Side-chain edits in a minibinder against an RrF2 family regulator

Our target is a bacterial transcriptional regulator of the RrF2 family.

Target sequence: MKFFTKSRYALRVMIELTRHHEQGNTPLRDIAASQNISLKYLEQIMAPLCRAGLVKGERGSQGGYRLALPPEHCTAGDILRAVEGNLAPVDCLAPDGIPCDFQKQCASVHFWSGLGACMERYADSVTLRDLAAERRSCARPAEEPASAE

Starting minibinder sequence: GGPDPDEDLSDRIARRASEAMLDVLEGLPPEQREMLREYMQEEYLAHGVESVEDVDRMFENQEDLRDFLRFYLSDEQIERVREKARRVVEAEQQ

A model of the two together, with the target as the first chain:
């Protein structure tokens, strides 16, 4: 289901990694405990994030995960696409979706295309740095993050 | 991921608990019922639900889950969903 459980936990996990970014790798067990999700489910979230190049893992007892990009260079849109595959608001607009019988003659298709573009534009305007600062307006980041305090 | 021919306990509980809630959802349009069933199945998976305590902790401690369900269900209906999940877990322990 788009934009619900998987997407919500993916965003929360990435925010957690952002808050520990300066401290190195975070073990999966610590992420699972802090986010109150099963280790099994967290592994299923981390796989697509790794494939998209948003996080990287290291093996061994000192291992764990960290951001692969600076927080200001990773957007909510990047995260959502990694775990959902696309940001299309309806299946018939998805790259791998099932076309509806009326797609080419559908009166509402232009509305859905416009909504999808708005969703993508907004999601791509919100950086992981913005998310980790707790709350951010829709405006671009204009100031240094909370670490400048 | 792993092989899927034998659902593990948490996978089976998540499937059965989400299916059992459909009776509570009878007053909703079919698309909303299936959306809520899928949502709850993934929530049960995310929390690794395998015991009655896991069910209770999930419904008591996940404020965003309760807030989301309240868009569609009364508090009484949400309690019925919780109870159906508890019954599924109890059946799986026998």
């Amino acid at each position: 289901m788009k934009f619900f459980t998987k997407s919500r936990y993916a965003l929360r996990v990435m925010i957690e990694l952002t808050r520990h970014h300066e401290q190195g790798n975070t073990p999966l067990r610590d992420i699972a405990a802090s986010q109150n999700i099963s280790l099994k489910y967290l592994e299923q979230i981390m796989a697509p994030l790794c494939r998209a190049g948003l996080v990287k893992g290291e093996r061994g007892s000192q291992g764990g995960y960290r951001l692969a990009l600076p927080p200001e260079h990773c957007t909510a849109g990047d995260i959502l696409r990694a775990v959902e595959g696309n940001l299309a608001p309806v299946d018939c607009l998805a790259p791998d979706g099932i076309p509806c019988d009326f797609q080419k003659q559908c009166a509402s298709v232009h509305f859905w295309s416009g909504l999808g573009a708005c969703m993508e534009r907004y999601a791509d305007s919100v950086t992981l740095r913005d998310l980790a600062a707790e709350r951010r307006s829709c405006a671009r980041p204009a100031e240094e993050p909370a670490s400048a305090e | 991921g792993g092989p899927d021919p034998d659902e593990d306990l948490s996978d089976r509980i998540a499937r059965r608990a989400s299916e059992a809630m459909l009776d509570v959802l009878e007053g909703l349009p079919p698309e909303q019922r299936e959306m809520l069933r899928e949502y709850m199945q993934e929530e049960y998976l995310a929390h690794g639900v395998e015991s009655v305590e896991d069910v209770d902790r999930m419904f008591e401690n996940q404020e965003d889950l309760r807030d989301f369900l309240r868009f569609y269900l009364s508090d009484e209906q949400i309690e019925r969903v919780r109870e159906k999940a508890r019954r599924v877990v109890e059946a799986e322990q026998q």

Every structure and binding effect here is computed by a model, and none is measured.

1. We first modify the binder through Asp11Gly and Glu42Lys, and its predicted affinity falls. In the starting binder, Asp11 on helix 1 forms a salt bridge with target Lys40, while Glu42 on helix 2 rests against target Thr5 and Tyr41 and hydrogen-bonds to that tyrosine. The variant cannot be placed reliably on the target. Removing one negative charge and reversing another could each be costly near target lysines, and we keep the start.

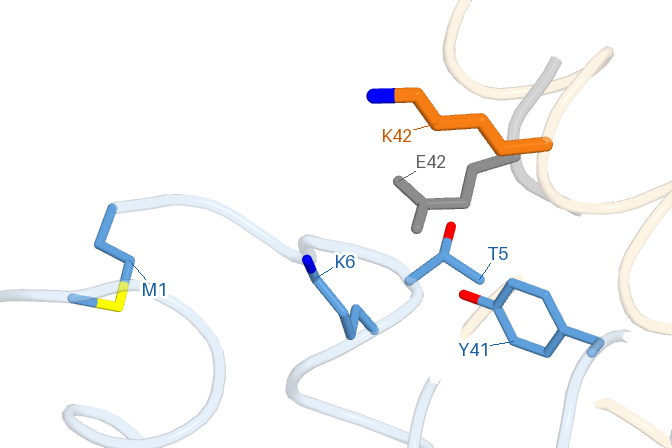
Glu42Lys near target Thr5, Lys6 and Tyr41, with the old side chain in gray, the new one in orange and target residues in blue. These views use one predicted model apiece and draw its polar contacts as dashes; the text counts only contacts that most of the models share.

2. Looking at Asp11Gly with Glu42Asp, the computed verdict is unfavorable. Position 42 stays acidic this time, yet again no dependable binding arrangement emerges. Suspicion falls on the shared glycine, which cannot pair with target Lys40 and may loosen helix 1, although it is not tested alone.

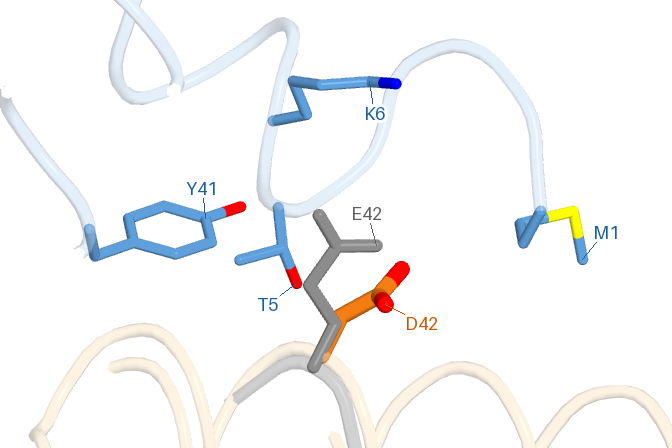
Glu42Asp beside target Met1, Thr5, Lys6 and Tyr41.

3. The Tyr39Phe and Asp64Glu form of the binder is predicted to grip the target about as tightly as the start. On helix 2, Phe39 leans on target Phe4 as tyrosine does, suggesting that the hydroxyl is dispensable there. On helix 4, the longer Glu64 keeps the salt bridge to target Arg8 and also reaches Arg12, but binder Ala46 loses its packing against target Tyr9. Gain and loss may cancel, and the start remains the running best.

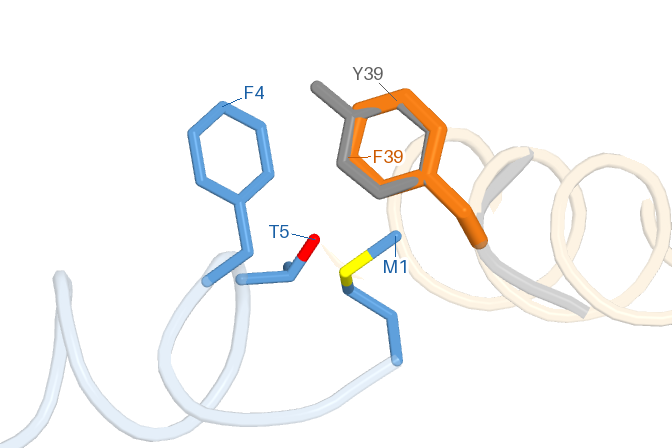
Tyr39Phe with target Met1, Phe4 and Thr5, the old binder overlaid on the new pose.

4. Carrying Glu38Ala and Ala46Leu, the binder forms a modelled interaction weaker than that of the running best. Both positions lie on helix 2. Glu38 only grazes target Met1, whereas Ala46 nestles against target Tyr9 and Tyr41, its backbone hydrogen-bonded to that of target Ser38. Leucine may be too large for so close an approach, but with paired edits and no trustworthy placement, that remains an inference.

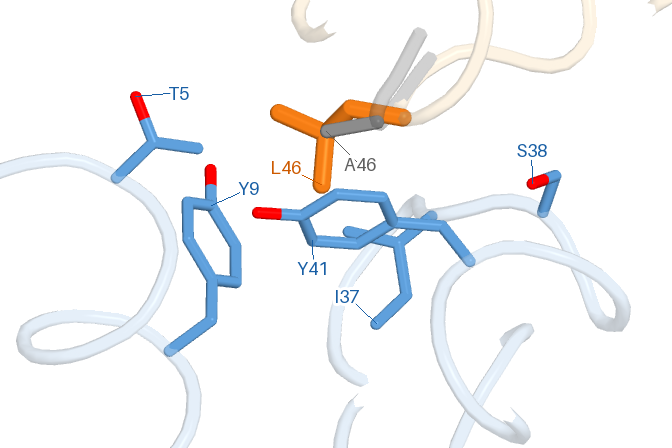
Ala46Leu among target Tyr9, Ile37, Ser38 and Tyr41.

5. Through Gln62Asp alone we modify the binder, and its predicted affinity rises. Gln62 sits in a binder loop and merely brushes target Tyr9 and Asn36. Aspartate instead makes a salt bridge with target Arg8, joining binder Glu43 and Asp64 around that positive charge. The added attraction is the likely reason for the gain, and we carry Asp62 forward.

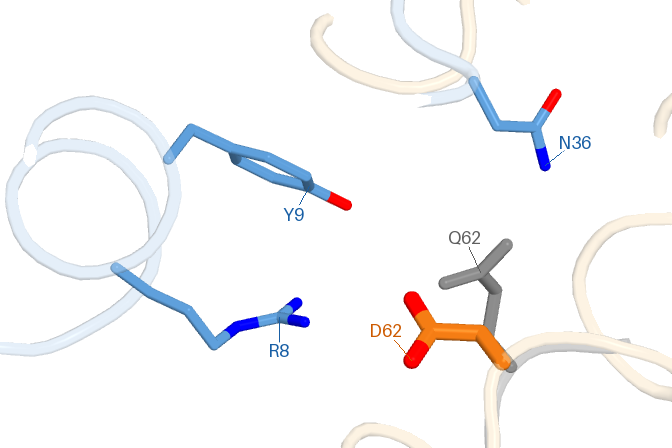
Gln62Asp with target Arg8, Tyr9 and Asn36.

6. For Asp8Ile with Leu45Gln, the predicted verdict on binding is unfavorable. In the running best, loop residue Asp8 pairs with target Lys40, and Leu45 on helix 2 makes a backbone hydrogen bond to target Ser38. Isoleucine cannot form a salt bridge, while glutamine could in principle keep a backbone bond. That points toward the lost charge, but the variant's placement is uncertain and either edit could be responsible.

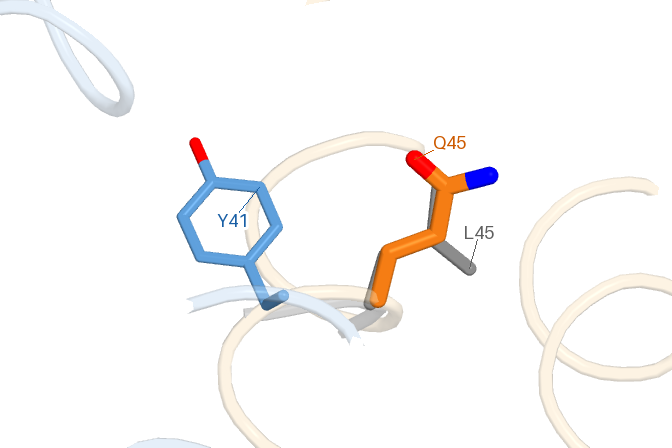
Leu45Gln next to target Tyr41.

7. The Glu43Gln form of the binder is expected to hold the target less tightly. Glu43, on helix 2, lies against target Thr5, hydrogen-bonds to it and forms a salt bridge with target Arg8. Glutamine has nearly the same shape and can still hydrogen-bond, yet the model no longer settles on a complex. Because this edit stands alone, we can reasonably infer that the negative charge matters, and Glu43 stays.

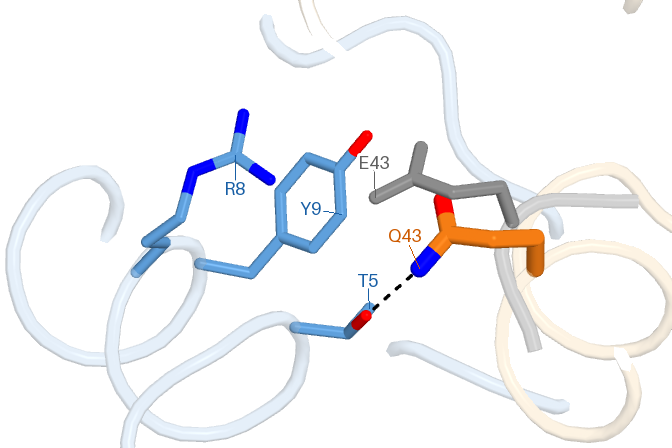
Glu43Gln with target Thr5, Arg8 and Tyr9.

8. With Glu42Leu and Ala46Asn, the binder's computed interaction is far weaker than that of the running best. Leucine cannot reproduce the hydrogen bond from Glu42 to target Tyr41. Asparagine puts a larger, polar group where alanine's methyl meets target Tyr9 and Tyr41. Both edits could disturb the same patch, though we have no reliable structure to show how.

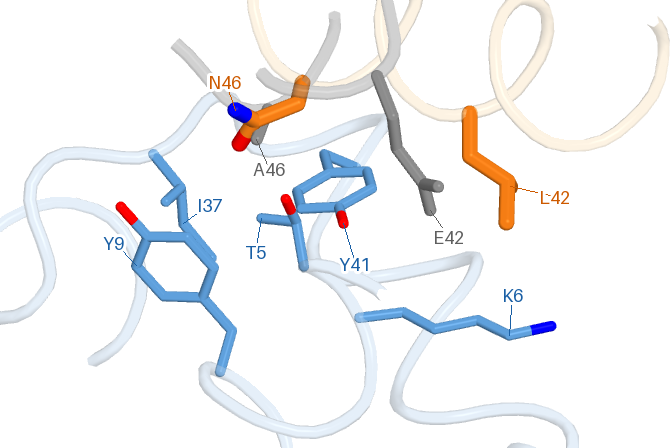
Ala46Asn and Glu42Leu near target Thr5, Lys6, Tyr9 and Tyr41.

9. We modify the binder through Ser51Thr, and its predicted affinity holds about steady. This loop position makes no lasting contact with the target as either serine or threonine. The extra methyl group presumably has little to act on, and we do not keep it.

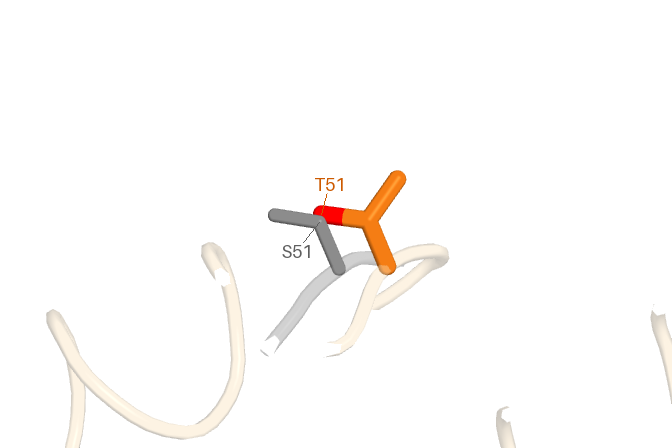
Ser51Thr, with no target residue near enough to be drawn.

10. Looking at Met35Phe with Ala46Asn, the computed verdict is strongly unfavorable. Met35 on helix 2 lies against target Met1, and a rigid ring may fit there less easily than a flexible chain. The model finds no convincing arrangement for this variant. Asn46 is common to this large loss and that of variant 8, which suggests, without isolating it, that the target tyrosines accommodate it poorly.

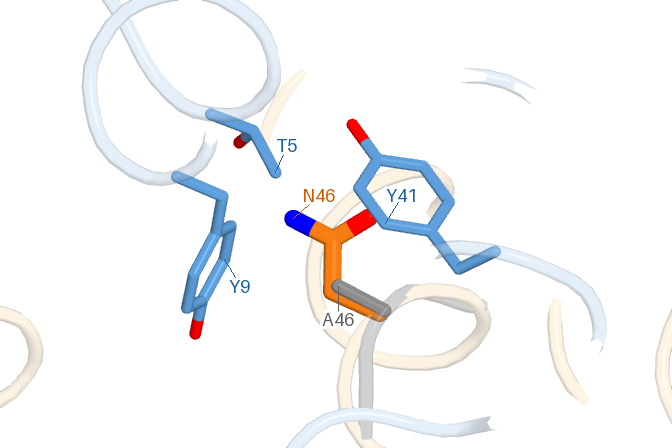
Ala46Asn with target Thr5, Tyr9 and Tyr41, the variant overlaid on the earlier design's pose.

11. The Glu43Arg and Ala46Thr form is predicted to grip the target far less tightly. Arginine puts a positive charge where the binder otherwise offers an acid to target Arg8. Threonine brings a branched side chain to alanine's close fit against the target tyrosines, and is less comfortable in a helix. Repulsion and crowding are both plausible, but the complex is too uncertain to show either.

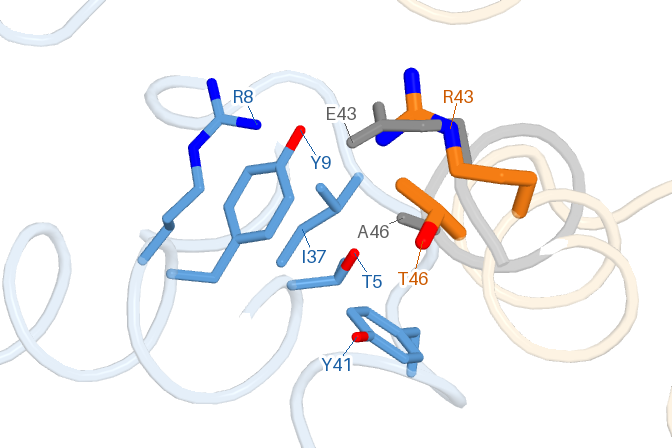
Ala46Thr and Glu43Arg near target Thr5, Arg8, Tyr9 and Tyr41.

12. Carrying Tyr39Ser and Asp64Glu, the binder forms a modelled interaction stronger than that of the running best. Glu64 again bridges to target Arg8 and Arg12. The small Ser39 gives up the ring contact with target Phe4 and only skims Phe3 and Thr5. Binder Phe68 also leaves Phe4, while binder Glu42 gains a salt bridge to target Lys6 and binder Glu43 settles against target Phe3. Recall that Glu64 with Phe39 is about neutral, so a smaller residue at 39 may let helix 2 seat differently. However, Asp62 is now present too, which clouds the comparison. We carry both edits forward.

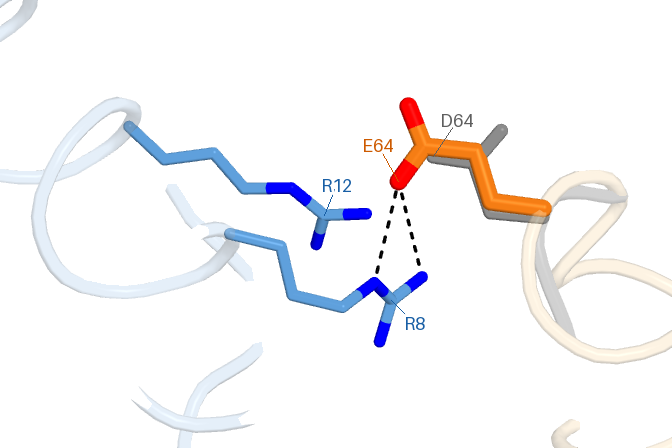
Asp64Glu with target Arg8 and Arg12, the old binder overlaid on the new pose.

13. Through Asp11Glu and Asp62Tyr we modify the binder, and its predicted affinity falls. Glu11 preserves the salt bridge with target Lys40. Tyr62 lies against target Phe3 and hydrogen-bonds to Arg8 and Tyr9, but surrenders the charge pairing with Arg8. Elsewhere, binder Met35 gains contact with target Lys2, while binder Glu42 loses target Lys6 and binder Glu43 loses a hydrogen bond to target Tyr9. The new contacts apparently do not repay the lost salt bridges, and we keep neither edit.

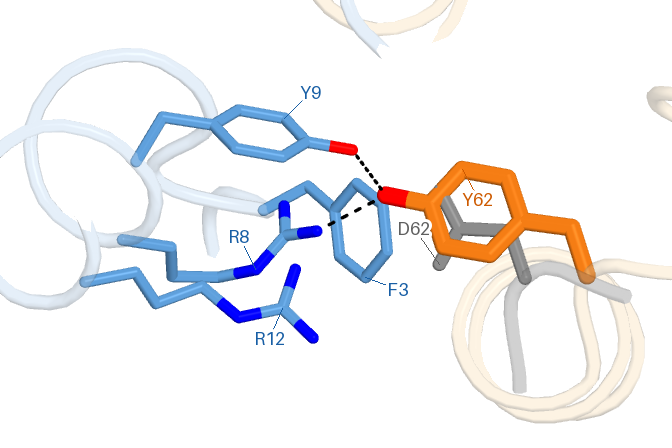
Asp62Tyr among target Phe3, Arg8, Tyr9 and Arg12.

14. For Glu42Asp with Phe68His, the computed verdict is strongly favorable. The shorter Asp42 stops packing against target Lys6 but keeps that salt bridge, along with its contacts to Thr5 and Tyr41. On helix 4, His68 rests on target Met1 and Phe4, in place of phenylalanine's contact with Phe3. Binder Glu43 and Leu65 also leave Phe3. In exchange, binder Ser39 hydrogen-bonds to target Thr5, and binder Asp11 and Leu45 press against target Lys40 and Tyr41, respectively. This looks like a closer seating of the binder, though we cannot credit either edit alone. Asp42 also appears in variant 2, so that loss may reflect Gly11 or the different surroundings. Both edits join the running best.

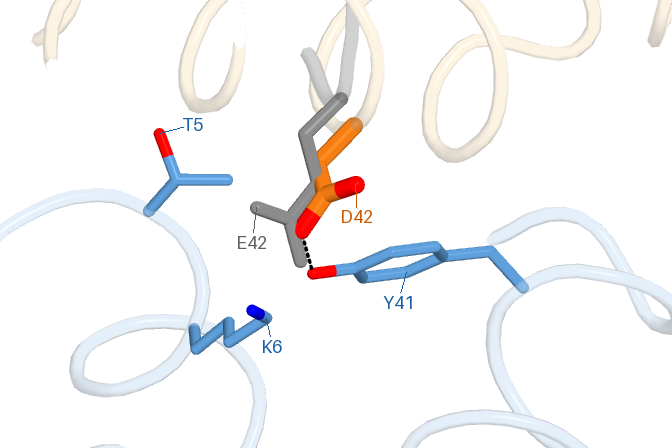
Glu42Asp with target Thr5, Lys6 and Tyr41.

15. The Asp62Glu and Glu64Asp form of the binder is predicted to hold the target far less tightly. The acids simply trade places, so net charge is unchanged. Yet Glu62 has no persistent contact where Asp62 pairs with target Arg8, and Asp64 only grazes target Phe4, without the bridges Glu64 makes to Arg8 and Arg12. Renewed packing of binder Met35 against target Met1 does not compensate. Since Asp64 does reach Arg8 in earlier designs, the useful length of each acid probably depends on its neighbors and on how the binder sits.

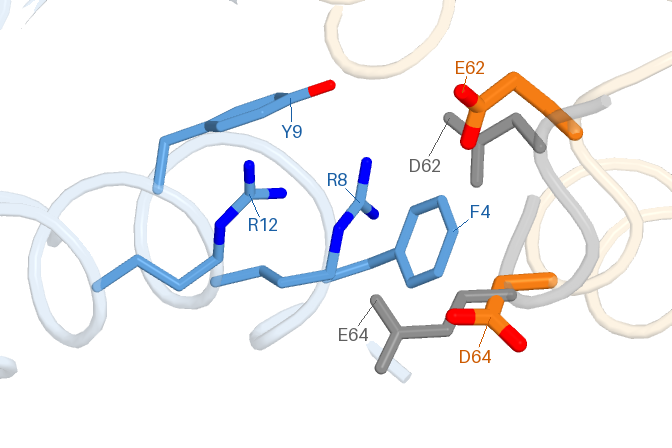
Glu64Asp and Asp62Glu near target Phe4, Arg8, Tyr9 and Arg12.

The best design overall is variant 14, which carries Tyr39Ser, Glu42Asp, Gln62Asp, Asp64Glu and Phe68His. It is predicted to bind far better than the start, with a confidently modelled interface.

Final sequence: GGPDPDEDLSDRIARRASEAMLDVLEGLPPEQREMLRESMQDEYLAHGVESVEDVDRMFENDEELRDHLRFYLSDEQIERVREKARRVVEAEQQ

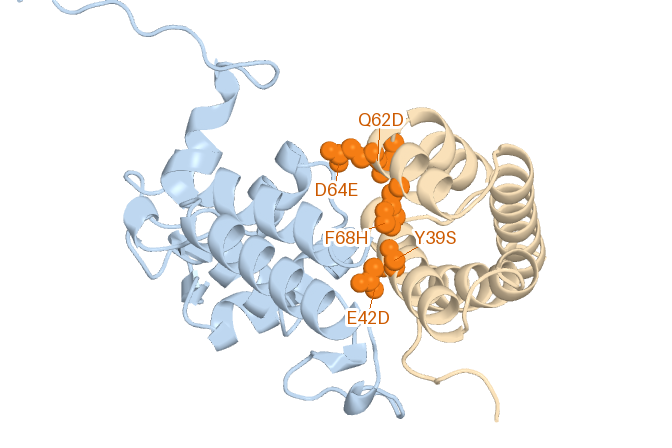
The whole final complex, with the target in pale blue, the binder in pale orange and side chains that differ from the start as orange spheres.

So what does this target want from a binder? The predictions favor acids placed to meet its positive charges. Binder Asp8 and Asp11 meet target Lys40, and binder Asp42 meets target Lys6. Binder Glu43, Asp62 and Glu64 gather around target Arg8, with Glu64 also reaching Arg12. The clearest evidence is at positions 43 and 62, where single edits favor an acid over glutamine.

The predictions also favor a close fit along helix 2, with a small alanine at 46 against target Tyr9 and Tyr41, and the backbone of binder residues 45 and 46 bonded to target Ser38. A small polar serine at 39 beside target Thr5, and histidine at 68 against target Met1 and Phe4, belong to the best combination, though neither is tested alone.

What the predictions disfavor, often on the evidence of paired edits, is enlarging residue 46, neutralizing or reversing those interface acids, and treating aspartate and glutamate as interchangeable at 62 and 64.